# Substitutions in a nanobody against a Bacteroidota endonuclease

The target is an endonuclease from Bacteroidota.

Target sequence: MPVVFVYALKNDLNSEVYVGMTSELDRRLQEHNKGKNRYTKAFRPWKIFFSESHPDFISARVREKYLKTASGKNWLKKQPGFLS

Starting nanobody: QVQLQESGGGLVQAGGSLRLSCTTSGFTSSILSVSWFRQAPGEEREFVGAIIRINGSTYYADSVKGRFTISRDNAKNTFYLQMNSLKTEDTAVYYCAAGVKRGFISISESEYDYWGQGTQVTVSS

Folding the sequences together gives this model.
């Protein structure tokens, strides 16, 4: 099984955090910034400030679901890389 | 399965510059973040700065902000710490560390999975 990443994006225009899951971080970031995702089309460019590797889709999905919640996004927004 | 080796340390006069290298080997594609820490004699190891590998985003401790810069060599598995305007207070053993489980800026040593052996930097007055 390929490594699966859970990742979080920020932008410079507001305090929004987008959480996603992919096996190809670099390609997925490029897709977001080319406007291929309806949730991140606005407020480009986006930057990854958090990523986390997982050995399978199941563990990644559990983590992704948590980070998409208010509690998970609040934790992400407290990280030094979000506030800069 | 990731090895890190620091180099470039030495003796320098205050106001001078040094460039440290962190050469990575092994499964270097697994590296998500790289950080620099330093430890002066009798003190706890302290965070200096970090870089997120994929996009080059950086963060620095207040004590070095504006004087130190972290960068990456695209052609080599090497990260750099450029240290300018050095002060005697910068005297320490400098370590690089890599995170392979998480790729984010963290000042916590526990978020980094692999560590180098350290390189001594001595700043004389």
């Amino acid at each position: 099984m390929p490594v699966v990443f859970v990742y979080a994006l920020k932008n410079d225009l507001n305090s929004e955090v987008y959480v996603g899951m992919t096996s190809e971080l670099d390609r997925r970031l490029q897709e977001h910034n080319k406007g291929k995702n309806r949730y991140t089309k606005a407020f480009r460019p986006w930057k990854i400030f958090f990523s986390e590797s997982h050995p399978d889709f199941i563990s990644a999905r559990v983590r992704e679901k948590y980070l998409k919640t208010a509690s998970g996004k609040n934790w992400l927004k407290k990280q030094p890389g979000f506030l800069s | 399965q990731v090895q890190l080796q620091e180099s470039g340390g030495g003796l320098v006069q205050a106001g001078g510059s040094l460039r440290l290298s962190c050469t990575t080997s092994g499964f270097t594609s697994s590296i998500l973040s790289v950080s620099w820490f330093r430890q002066a004699p009798g003190e706890e190891r302290e965070f200096v700065g970090a870089i997120i590998r994929i996009n080059g985003s950086t963060y620095y401790a207040d004590s070095v902000k504006g004087r130190f810069t972290i960068s990456r060599d695209n052609a080599k598995n090497t990260f750099y710490l450029q240290m300018n305007s050095l002060k005697t207070e910068d005297t320490a053993v400098y370590y690089c560390a890599a995170g392979v489980k998480r790729g984010f800026i963290s000042i916590s040593e526990s978020e980094y999975d692999y560590w180098g052996q350290g390189t001594q930097v001595t700043v004389s007055s």

All structures and binding outcomes here are predicted, not measured.

## 1. K101G

Lys101, in the binder's CDR3, shares a backbone hydrogen bond with target Ser53. With glycine there, computed binding drops sharply below that of the parent, the best design so far. The mutant cannot be placed reliably on the target. Glycine can form the same bond, so the likely cost is a more flexible loop.

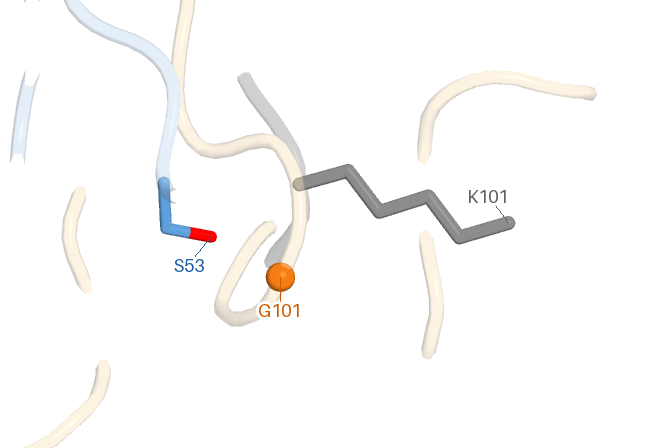
K101G beside target Ser53, with the old side chain gray, the new residue orange and the target blue. In every panel, a dashed line is a polar contact in that particular model; some don't hold up in repeat predictions, and the text doesn't count them.

## 2. R102A/F104V

In CDR3, Arg102 forms a salt bridge with target Glu52 and touches Phe50, while binder Phe104 rests against target Phe50 and Gln79. Computed binding falls steeply, and no dependable complex emerges. Lost charge pairing, lost aromatic surface or both could be responsible.

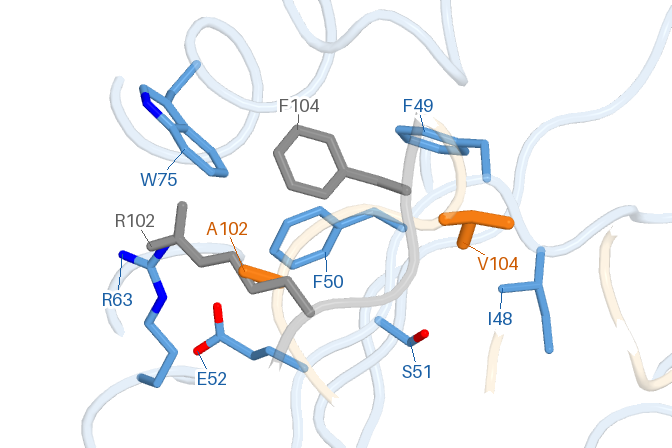
R102A/F104V with target Phe50, Glu52, Arg63 and Trp75.

## 3. G103V

Gly103 of CDR3 hydrogen-bonds to target Ser51, backbone to backbone. Valine sends computed binding far down and leaves the binding mode uncertain. A branched side chain probably obstructs the close approach to the target strand.

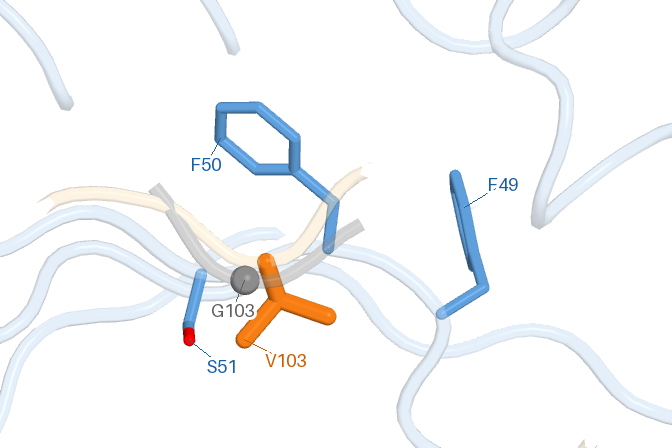
G103V with target Phe49, Phe50 and Ser51.

## 4. I54F/S106V

Ile54 in CDR2 nestles against target Leu25, Asp26 and Ile48, whereas Ser106 in CDR3 has no lasting contact. The result is a large loss of computed binding, without a clear bound structure. Phenylalanine may be too bulky here, but its effect cannot be separated from that of the valine.

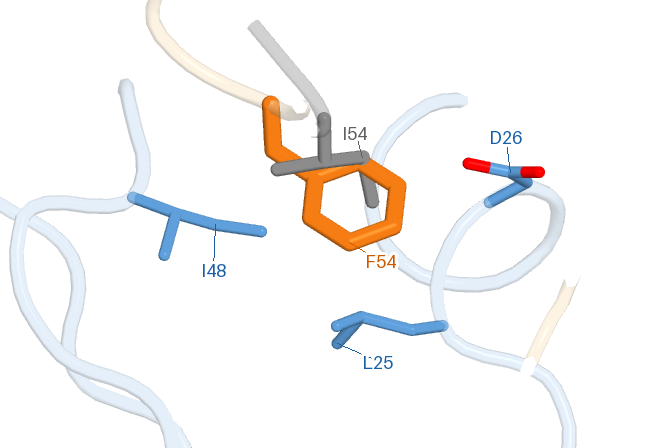
I54F with target Leu25, Asp26 and Ile48.

## 5. K101G/F104V

This mutant alters both the CDR3 lysine bonded to target Ser53 and the ring lying against target Phe50 and Gln79. Computed binding goes down heavily, and the model finds no convincing fit. K101G alone was similarly damaging, so this says little about F104V.

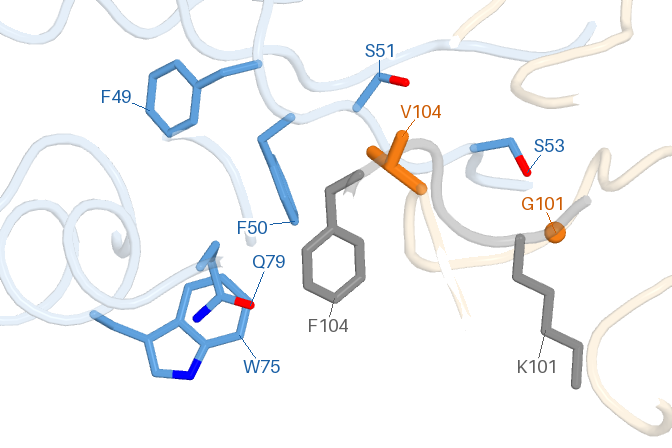
K101G/F104V with target Phe50, Ser53, Trp75 and Gln79.

## 6. I52L

Ile52 in CDR2 leans on target Phe49. Leucine raises computed binding, and this mutant becomes the parent.

Leu52 still meets target Phe49, and binder Ser57 gains a hydrogen bond to target Lys47. Meanwhile, binder Ile54 and Arg102 lose touch with target Leu25 and Phe50, respectively. Moving the side chain's branch point may let CDR2 settle more favorably in this sequence.

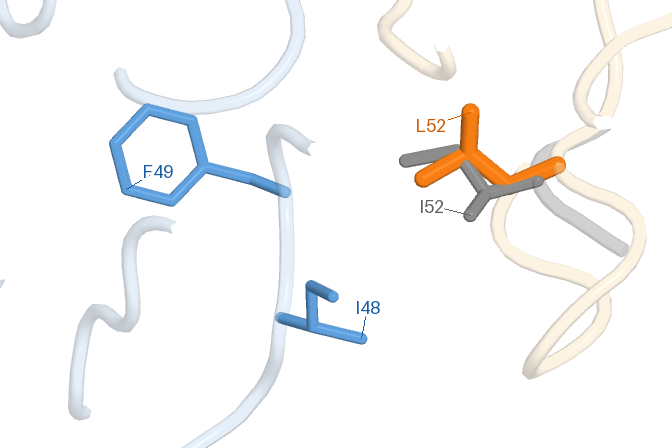
I52L with target Ile48 and Phe49.

## 7. G103P

Proline replaces binder Gly103, the backbone partner of target Ser51. Computed binding plunges, with no trustworthy placement. Proline lacks an amide hydrogen and restricts the backbone. Taken with the valine result, this suggests the position needs glycine's small size or conformational freedom.

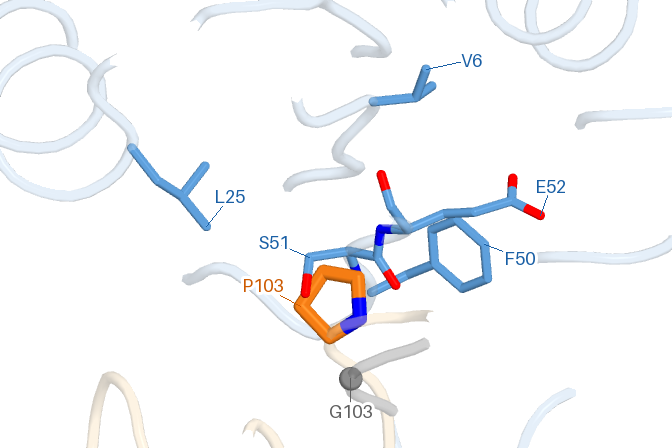
G103P overlaid on the parent's pose, with target Phe50, Ser51 and Glu52.

## 8. K101G/F104V

The pair is now applied to the Leu52 parent, whose Lys101 bonds to target Ser53 and whose Phe104 contacts target Phe50, Trp75 and Gln79. Once more computed binding is far lower and the complex unresolved. Leu52 apparently cannot offset these CDR3 substitutions.

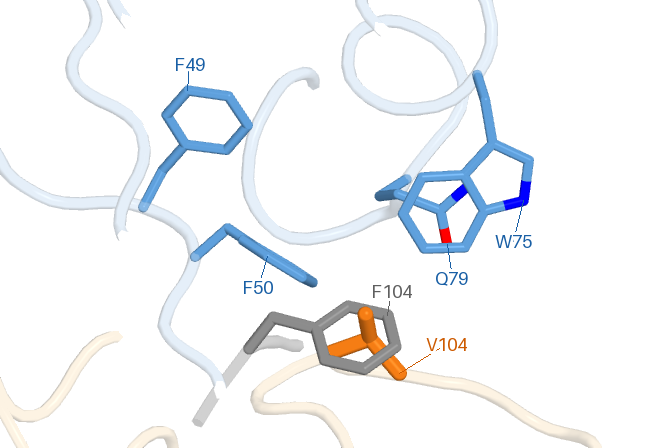
F104V with target Phe49, Phe50, Trp75 and Gln79.

## 9. K101D

Aspartate reverses the charge of binder Lys101, which holds target Ser53 through its backbone. A steep decline in computed binding follows, and no reliable contacts can be read. Since glycine also does poorly, lysine may support the loop's shape or charge balance, though its target contacts do not show how.

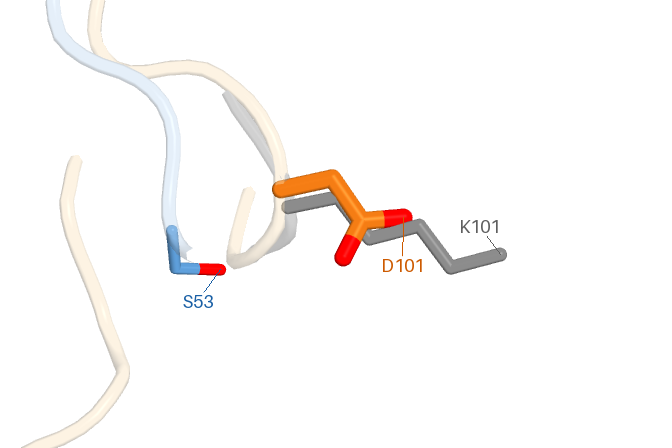
K101D with target Ser53.

## 10. N55G/I107Y

Asn55 in CDR2 touches target Ile48 and hydrogen-bonds to its backbone, while Ile107 in CDR3 has no consistent partner. Computed binding goes up, and both substitutions join Leu52 in the new parent.

Gly55 only grazes target Ile48, but binder Tyr107 now lies against target Pro80. Binder Ile54 regains target Leu25, and binder Ser57 loses its bond to target Lys47. Aromatic rings stack well on proline, and glycine may ease the CDR2 turn, so either substitution could account for the gain.

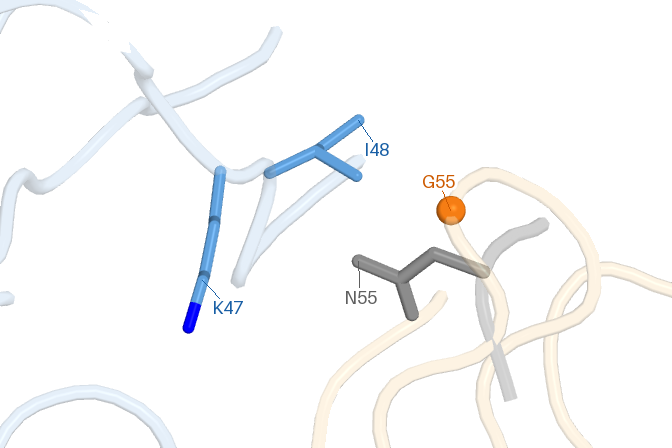
N55G with target Lys47 and Ile48.

## 11. K101G

Binder Lys101, still bonded to target Ser53, becomes glycine in the new parent. Computed binding goes down, though less severely than in the first mutant.

The bond between the backbones survives, but the additional hydrogen bond to target Ser53 disappears. Binder Tyr59 leaves target Pro80, while binder Leu52 picks up target Ile48. This parent may be better able to tolerate a loosened CDR3.

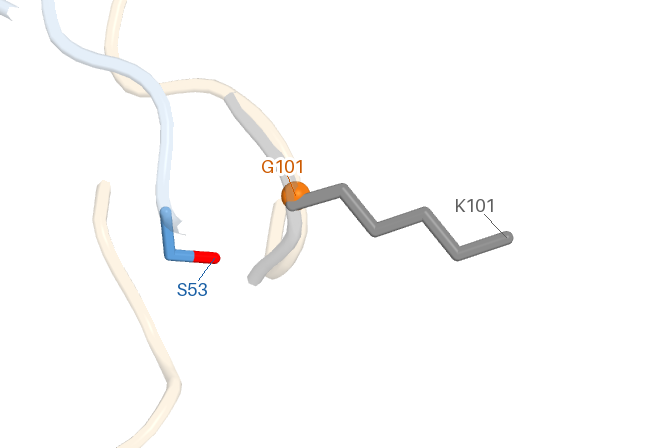
K101G with target Ser53.

## 12. L32I/F104V

Leu32 in CDR1 contacts target Phe5, and Phe104 in CDR3 sits among target Phe50, Trp75 and Gln79. The mutant lands far below the parent in computed binding, its position on the target unclear. Valine probably cannot fill the ring's space, although L32I may also contribute.

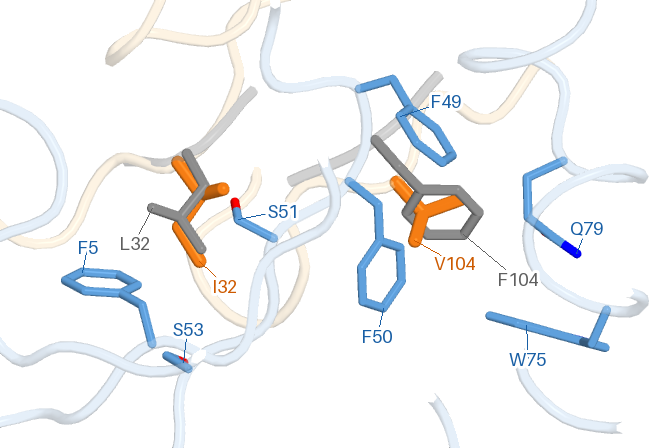
L32I/F104V with target Phe5, Phe50, Trp75 and Gln79.

## 13. S57D

Ser57 in CDR2 only brushes target Ile48. Aspartate leaves computed binding essentially unchanged, so the parent is kept. Asp57 touches target Lys47 without forming a salt bridge, and any attraction may be offset by the cost of shedding water.

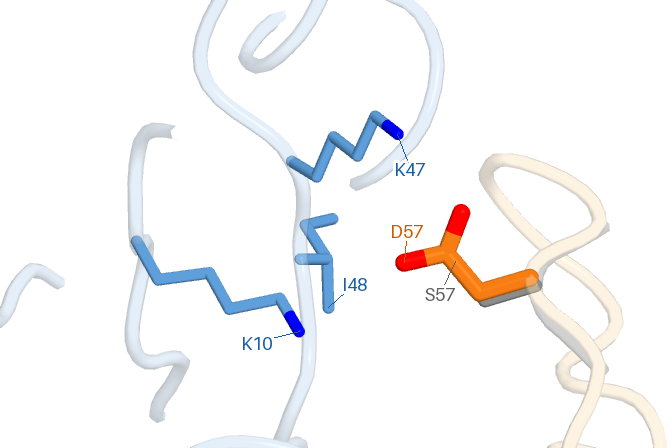
S57D with target Lys10, Lys47 and Ile48.

## 14. R102N

Binder Arg102 pairs with target Glu52, despite the positive charge of target Arg63 nearby. Asparagine lowers computed binding.

Asn102 scarcely reaches target Ser51 and Glu52. Binder Lys101 also loses its additional bond to target Ser53, and binder Phe104 parts from target Gln79. The salt bridge seems to outweigh the repulsion and may steady neighboring CDR3 residues.

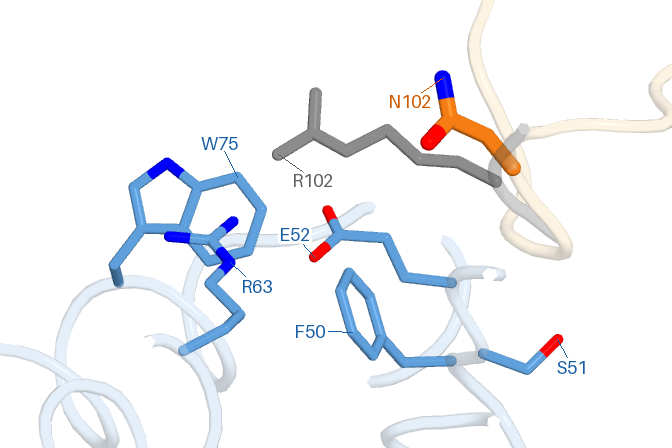
R102N with target Ser51, Glu52 and Arg63.

## 15. G55M

Gly55 in CDR2 makes only faint contact with target Ile48. With methionine, computed binding drops a long way.

Met55 reaches target Leu29 and Lys47, and binder Tyr59 shifts from target Pro80 to Gly81, bonding to its backbone. These new contacts do not explain the loss. The turn may need backbone angles that glycine and asparagine adopt more readily than methionine.

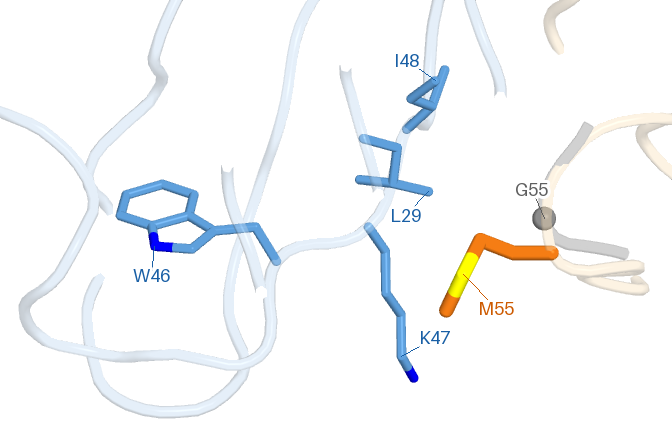
G55M with target Leu29, Trp46, Lys47 and Ile48.

## 16. L52I

Binder Leu52, which rests on target Phe49, reverts to isoleucine. Computed binding rises, and the substitution is kept.

Ile52 now contacts target Ile48 instead. Leucine was preferred before N55G/I107Y, so the better isomer depends on the surrounding sequence. Perhaps removing binder Asn55 opens room beside target Ile48.

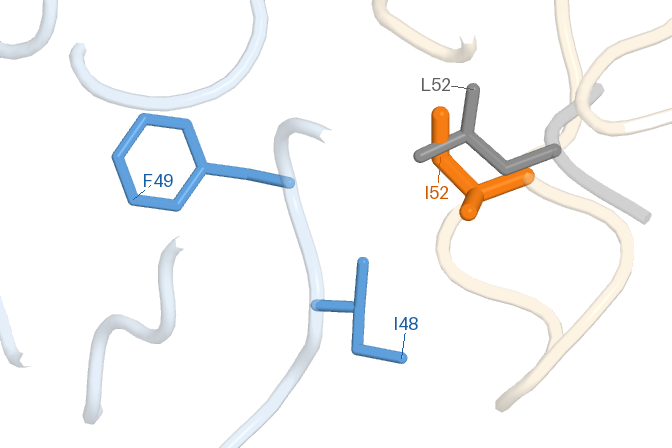
L52I with target Ile48 and Phe49.

## The resulting design and what the target favors

The best design is the last mutant, which differs from the start only by N55G/I107Y and has far higher computed binding.

Final nanobody: QVQLQESGGGLVQAGGSLRLSCTTSGFTSSILSVSWFRQAPGEEREFVGAIIRIGGSTYYADSVKGRFTISRDNAKNTFYLQMNSLKTEDTAVYYCAAGVKRGFISYSESEYDYWGQGTQVTVSS

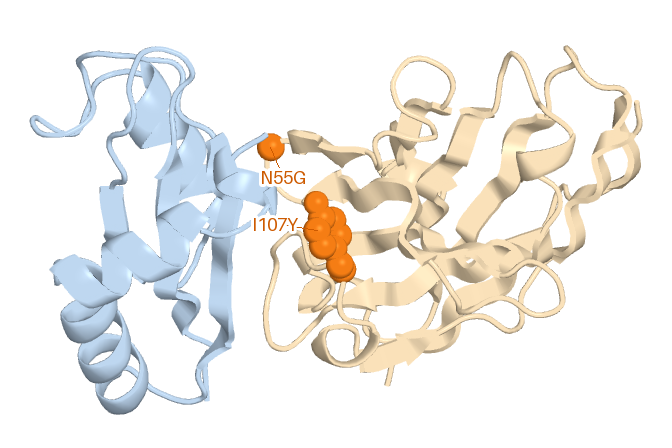
The final complex, with the target pale blue, the binder pale orange and N55G/I107Y as orange spheres.

The predictions favor a CDR3 whose backbone bonds to the target strand at Ser51 and Ser53. In the binder, that stretch does best with lysine at 101, a long, positive arginine at 102 to reach target Glu52, and glycine at 103.

Largely nonpolar contacts surround this pairing. Binder Phe104 meets target Phe50, Trp75 and Gln79, binder Leu32 covers target Phe5, and binder Tyr59, Ile105 and Tyr107 gather around target Pro80. Aromatic residues at 104 and 107 appear suitable, though neither position was varied alone. In CDR2, the favored combination places Ile52 and Ile54 against target Ile48, with glycine at 55, while position 57 accepts serine or aspartate.

The predictions argue against glycine or aspartate at binder position 101, a short neutral residue at 102, valine or proline at 103, and methionine at 55. Less conclusively, they also disfavor shrinking Phe104 or enlarging Ile54.